# Side-chain replacements in an antibody Fv against a putative transcriptional regulator

The target is a putative transcriptional regulator from Pseudomonadota, possibly a single domain of the full protein.

Target sequence: MDKVTLQTKLGTAVRERRQALEYSQDTFADAIGMHRAYYSAIERGERNVTLATLAKVAEGLDMPIAALMAQAKL

The site centres on a helix and the loop after it, running from R15 to T27, with S40, R44 and the stretch around D62 also contributing. It is largely polar and charged, with a small hydrophobic patch at A20 and L21.

Starting Fv: VH: QVQLVQSGAEVKKPGASVKVSCKASGYTFKDYPMHWVRQAPGQGLEWMGRILLRYPTTKYAPRLQDRVTMTRDTSTSTVYMELSSLRSEDTAVYYCARMALSTPSYWGQGTTVTVSS VL: DVVMTQSPLSLPVTLGQPASISCKSSQSLVDSDGERNLNWFQQRPGQSPRRLIYEASNRISGVPDRFSGSGSGTDFTLKISRVEAEDVGVYYCMQRLDDSHTFGQGTRLEIK

Binder residues are marked HC (heavy chain) or LC (light chain), and unmarked residues belong to the target. Numbering is sequential along each chain and follows no antibody scheme. All structures and outcomes are computed rather than measured, with each effect judged by comparing predicted interfaces. Each candidate is made from, and compared with, the best design so far, called the parent.

## 1. LC R96N

LC R96, in CDR-L3, lies against E22 but also sits near the like charge of R18. Asparagine here is predicted to weaken binding, and the starting design remains the parent. The model cannot place the candidate reliably, but a long, positive side chain beside E22 may be worth more than the repulsion from R18 costs.

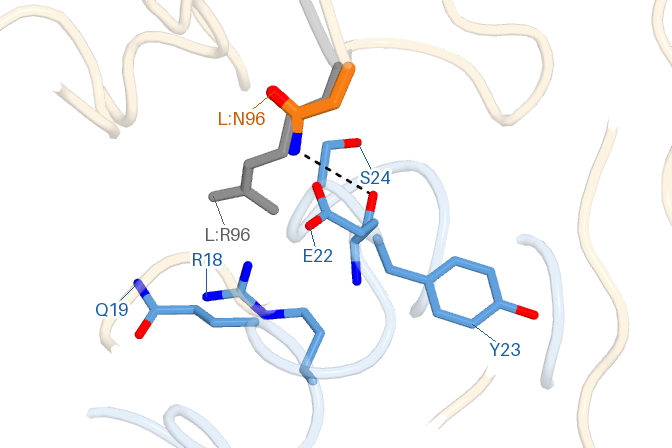
LC R96N is shown near R18, E22 and Y23, with the old side chain gray, the new one orange and target residues blue. Here and below, any dashes link polar atoms that lie close in one sampled model; the text goes by what most predictions agree on, which may be fewer bonds.

## 2. LC D31P

In CDR-L1, LC D31 hydrogen-bonds to the Q25 backbone and rests against Q25 and the similarly acidic D26. With proline, predicted binding is essentially unchanged, so the parent stays. Proline only grazes D26, and LC S32 loses its backbone hydrogen bond to that residue. Relief of charge repulsion may offset the lost bonds.

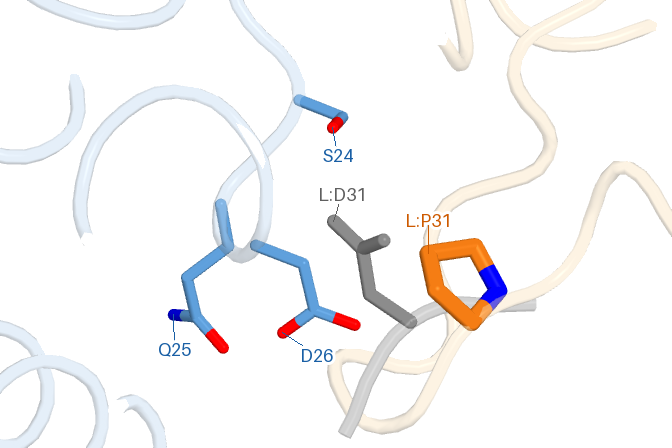
LC D31P is shown with S24, Q25 and D26.

## 3. HC P104T and LC D31S

Serine replaces the same aspartate beside Q25 and D26, while threonine replaces HC P104, a CDR-H3 residue with no persistent target contact. The pair is expected neither to help nor to hurt, and is not kept. The threonine makes no lasting contact either, and the serine just brushes Q25 and D26. Again, the aspartate's benefits and costs seem to cancel.

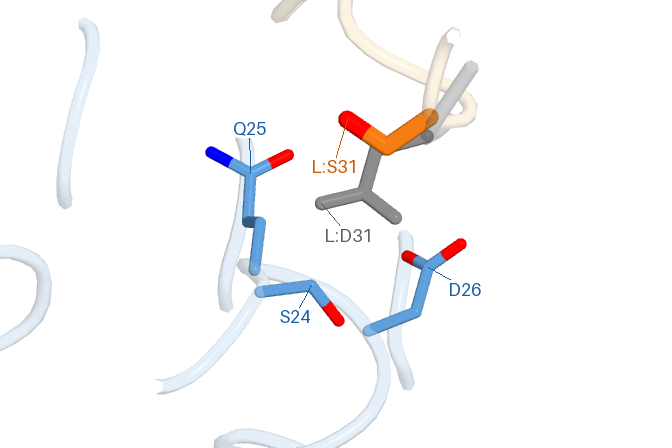
LC D31S appears beside S24, Q25 and D26.

## 4. HC P33D

HC P33, in CDR-H1, sits against L21. The aspartate candidate is a far poorer predicted binder and is dropped. No dependable structure emerges, though pressing a carboxylate against leucine would probably strip away its water without supplying a polar partner.

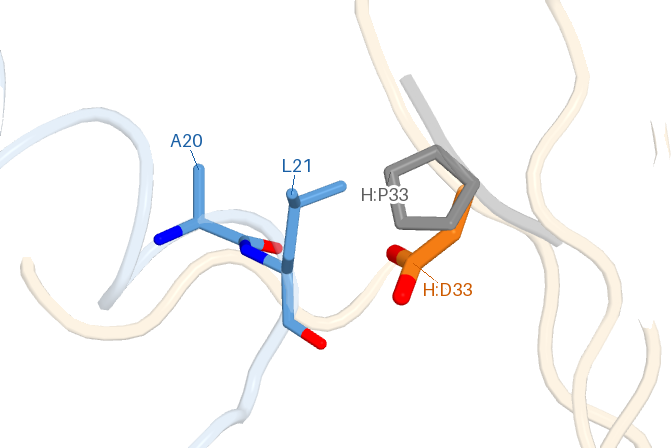
HC P33D is drawn with A20 and L21.

## 5. LC D99S

LC D99, in CDR-L3, makes only glancing contact with T27. Serine leaves predicted binding about where it was, and the parent stands. The new side chain has no consistent partner, suggesting that this position contributes little.

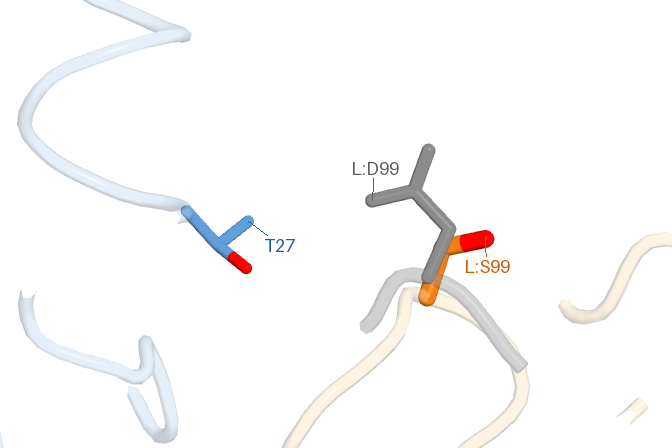
LC D99S is shown with T27.

## 6. HC R54N and LC N37Q

HC R54, in CDR-H2, hydrogen-bonds with D62 and lies along D62 and P64, while LC N37, in CDR-L1, touches S24. Together the replacements are predicted to weaken binding greatly, and neither is kept. The modelled complex is too uncertain to read. Asparagine may cover P64 poorly or glutamine may crowd S24, but their effects cannot be separated.

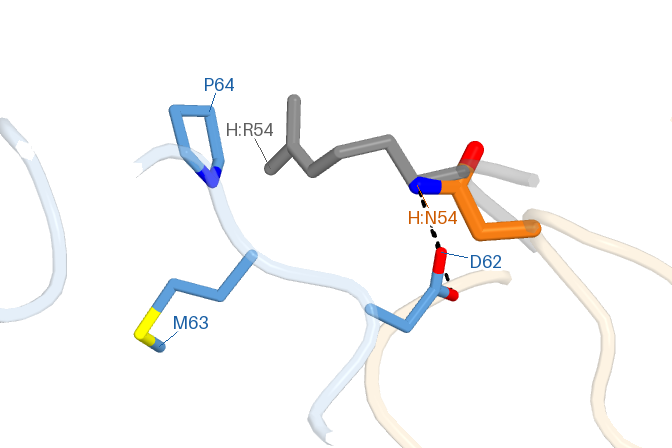
HC R54N appears with D62, M63 and P64.

## 7. LC E35F

LC E35, in CDR-L1, forms salt bridges with R15 and R18 and a hydrogen bond with Q19. With phenylalanine the Fv is less likely to bind, by the model, so glutamate stays. The new contacts are uncertain, but the likely cost is that a nonpolar ring supplies neither the charge nor the hydrogen bond.

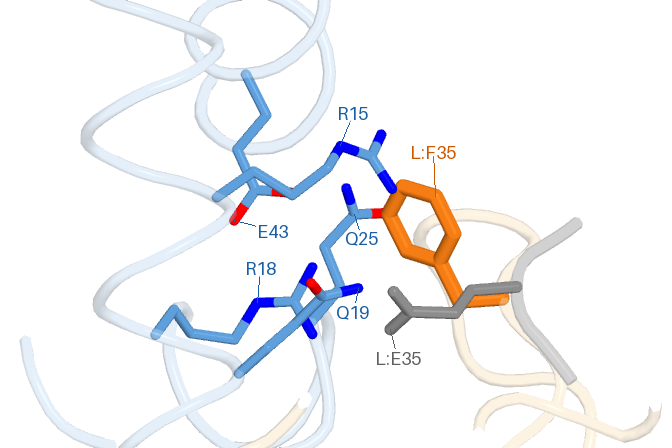
LC E35F, laid onto the parent's pose, is shown with R15, R18 and Q19.

## 8. HC R54V and LC E35Y

This candidate replaces both the arginine beside D62 and P64 and the glutamate facing R15 and R18. Predicted binding is reduced, and the parent is retained. No reliable arrangement is found. Losing the glutamate's charge could suffice, as candidate 7 suggests, so valine's own effect is unknown.

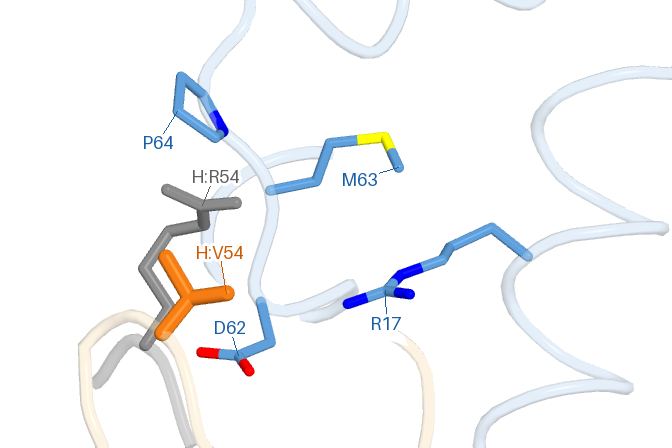
HC R54V is drawn with R17, D62, M63 and P64.

## 9. HC R54Y

Here the arginine lying across D62 and P64 is the only residue replaced. Tyrosine is predicted to strengthen binding, and this candidate becomes the parent. It preserves the backbone hydrogen bond to D62 and the contact with D62 and P64, while HC Y55 now reaches M63 and LC D33 hydrogen-bonds to S40. A flat ring may fit this proline-containing surface better than a flexible arginine does.

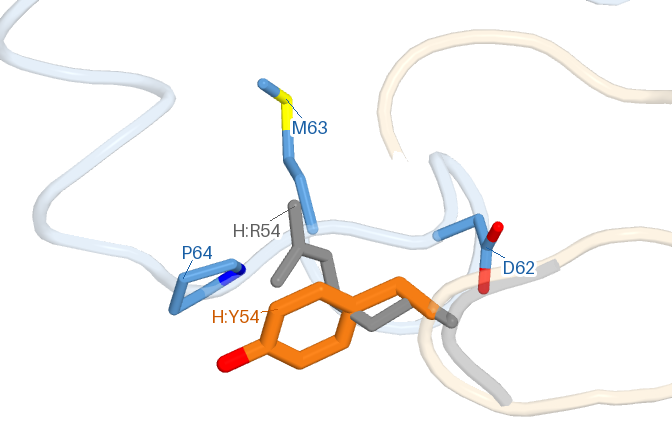
HC R54Y is shown beside D62, M63 and P64.

## 10. HC K30T and HC P56G

HC K30, in CDR-H1, skims R17 and D62, and HC P56, in CDR-H2, has no regular partner. The double replacement is a better predicted binder, and both changes carry forward. Threonine keeps the same faint contacts, glycine comes just within reach of D62, and the LC E35 salt bridge to R15 registers again. These contacts explain little. Removing a positive charge near R17 or freeing the CDR-H2 backbone could each contribute.

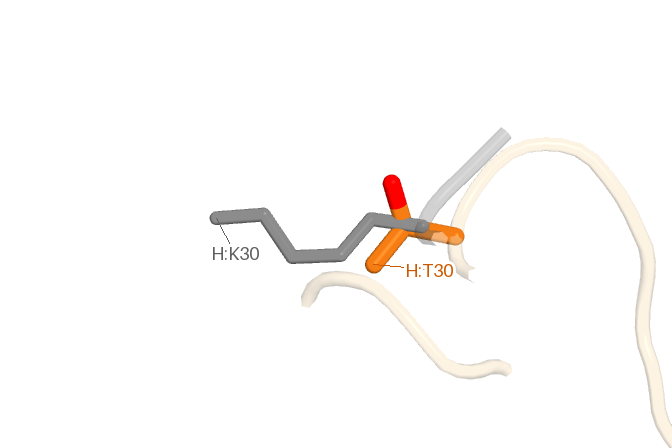
HC K30T is shown with no target residue close enough to draw.

## 11. HC L52K and HC M99R

HC L52, in CDR-H2, contacts L21 and D62, and HC M99, in CDR-H3, leans on E22. Predicted binding is much the same with two basic residues here, so neither is adopted. Lysine adds hydrogen bonds to Y23 and the G60 backbone, and arginine forms a salt bridge with E22, which loses contact with HC H35. The cost of partly burying these charges may consume what the new bonds provide.

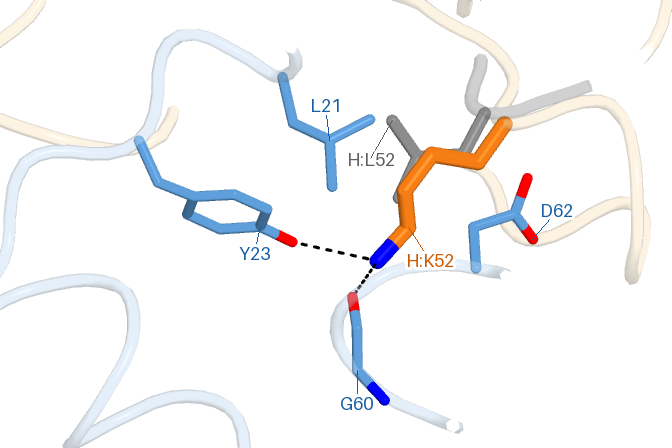
HC L52K appears among L21, Y23, G60 and D62.

## 12. HC P33L

Leucine takes the place of the proline resting on L21. The replacement is expected to hurt and is set aside. Leucine touches both L21 and E22, so lost contact is not the explanation. Proline's compactness or its hold on the loop backbone may be what matters.

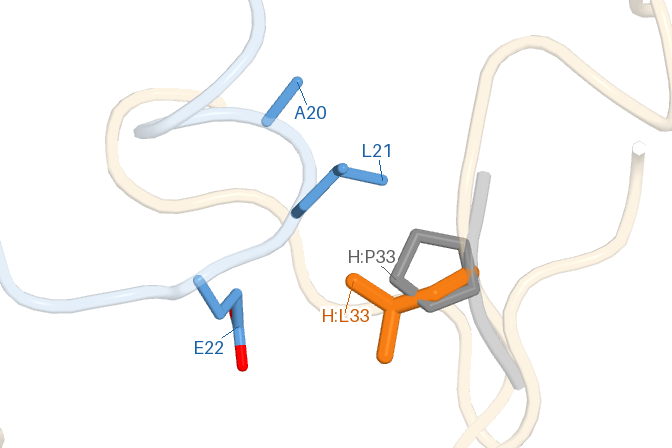
HC P33L is drawn with A20, L21 and E22.

## 13. HC P33F

The same proline against L21 now becomes phenylalanine. Predicted binding falls sharply, and proline stays. The model settles on no trustworthy complex. Taken with aspartate and leucine, this suggests a snug, nonpolar spot that accepts neither charge nor bulk.

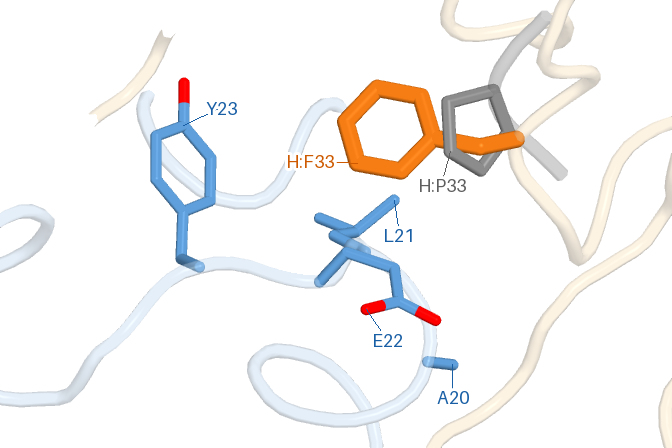
HC P33F is shown with A20, L21, E22 and Y23.

## 14. HC M99G

Glycine removes the methionine side chain that lies against E22. By the model, this candidate is more likely to bind, and it becomes the parent. Glycine itself hardly meets A20 and E22, but HC H35 now hydrogen-bonds to E22, and HC L101 makes a backbone-to-backbone hydrogen bond with Q19. Although LC R96 loses its packing against E22, the freed space seems to let neighbouring residues settle onto the helix.

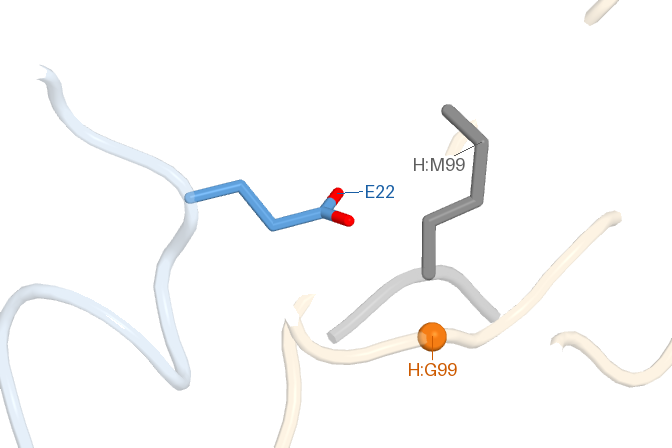
HC M99G appears next to E22.

## 15. LC R96L

In this parent, LC R96 hydrogen-bonds to the Y23 backbone and is still near R18. Leucine gives a poorer predicted binder, so arginine is retained. The new side chain makes only slight contact with E22 and S24. Like asparagine, it probably lacks the reach and positive charge that suit this loop.

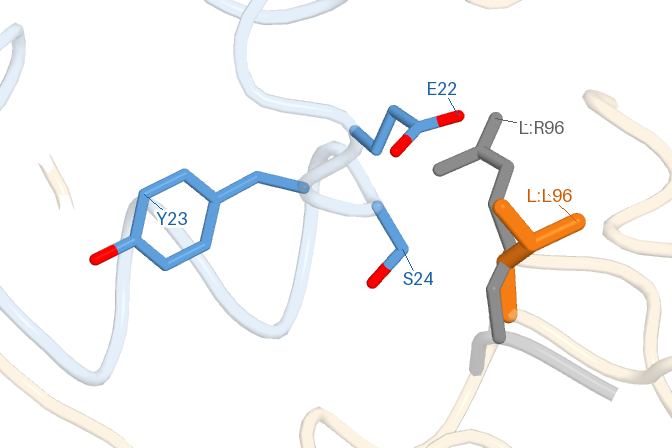
LC R96L is drawn with E22, Y23 and S24.

## 16. HC L52G

The leucine touching L21 and D62 is cut back to glycine. Predicted binding is improved, and the replacement is kept. Glycine only brushes R17 and D62, but HC P33 gains contact with A20, and HC H35 meets L21 and hydrogen-bonds to the A20 backbone. The hydrogen bonds gained in candidate 14 disappear, as does the contact of HC A100 with A20. Removing bulk plausibly lets the heavy chain reseat around the hydrophobic patch.

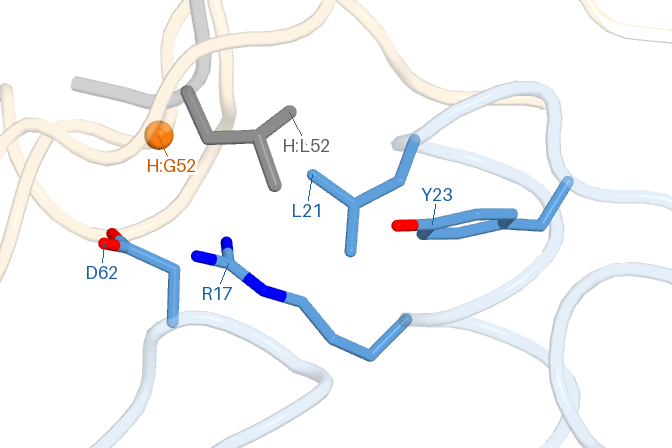
HC L52G is shown with R17, L21, Y23 and D62.

## The best design and what this target wants

Candidate 16 ranks highest and is a far better predicted binder than the start. It carries HC K30T, HC L52G, HC R54Y, HC P56G and HC M99G, with the light chain unchanged.

Final Fv: VH: QVQLVQSGAEVKKPGASVKVSCKASGYTFTDYPMHWVRQAPGQGLEWMGRIGLYYGTTKYAPRLQDRVTMTRDTSTSTVYMELSSLRSEDTAVYYCARGALSTPSYWGQGTTVTVSS VL: DVVMTQSPLSLPVTLGQPASISCKSSQSLVDSDGERNLNWFQQRPGQSPRRLIYEASNRISGVPDRFSGSGSGTDFTLKISRVEAEDVGVYYCMQRLDDSHTFGQGTRLEIK

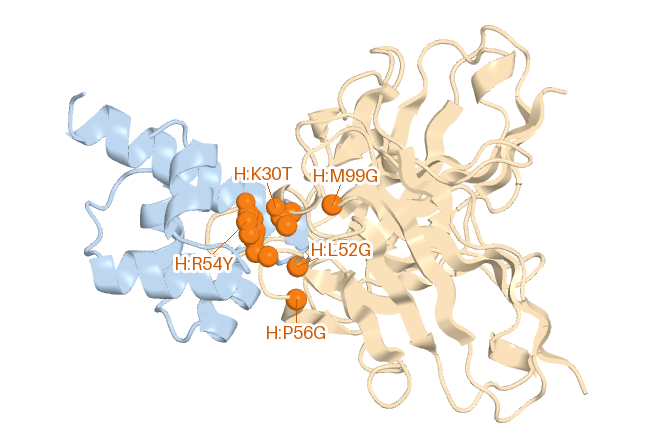
The whole final complex is shown with the target pale blue, the binder pale orange and side chains that differ from the start as orange spheres.

On the heavy chain, the predictions favor close approach. They prefer compact proline at HC 33 against A20 and L21, and glycine at HC 52 and HC 99. The backbone from HC L53 to HC T57 hydrogen-bonds to D62, while the aromatic HC Y54 and HC Y55 cover M63 and P64. HC T30 and HC G56 are supported only as a pair.

On the light chain, they favor complementary charge: an acid at LC 35 facing R15 and R18, and arginine at LC 96, which forms a salt bridge with E22 in the final model. That model also pairs LC D33 with R44, LC E55 with R15 and LC R51 with E22, though no candidate tests these positions. LC 31 and LC 99 tolerate the replacements tried.

The predictions argue against charge or bulk at HC 33, aromatic rings at LC 35 and shorter, neutral side chains at LC 96. Extra bonds alone are no guarantee: at HC 52 and HC 99, adding charged partners leaves predicted binding level, whereas removing either side chain improves it.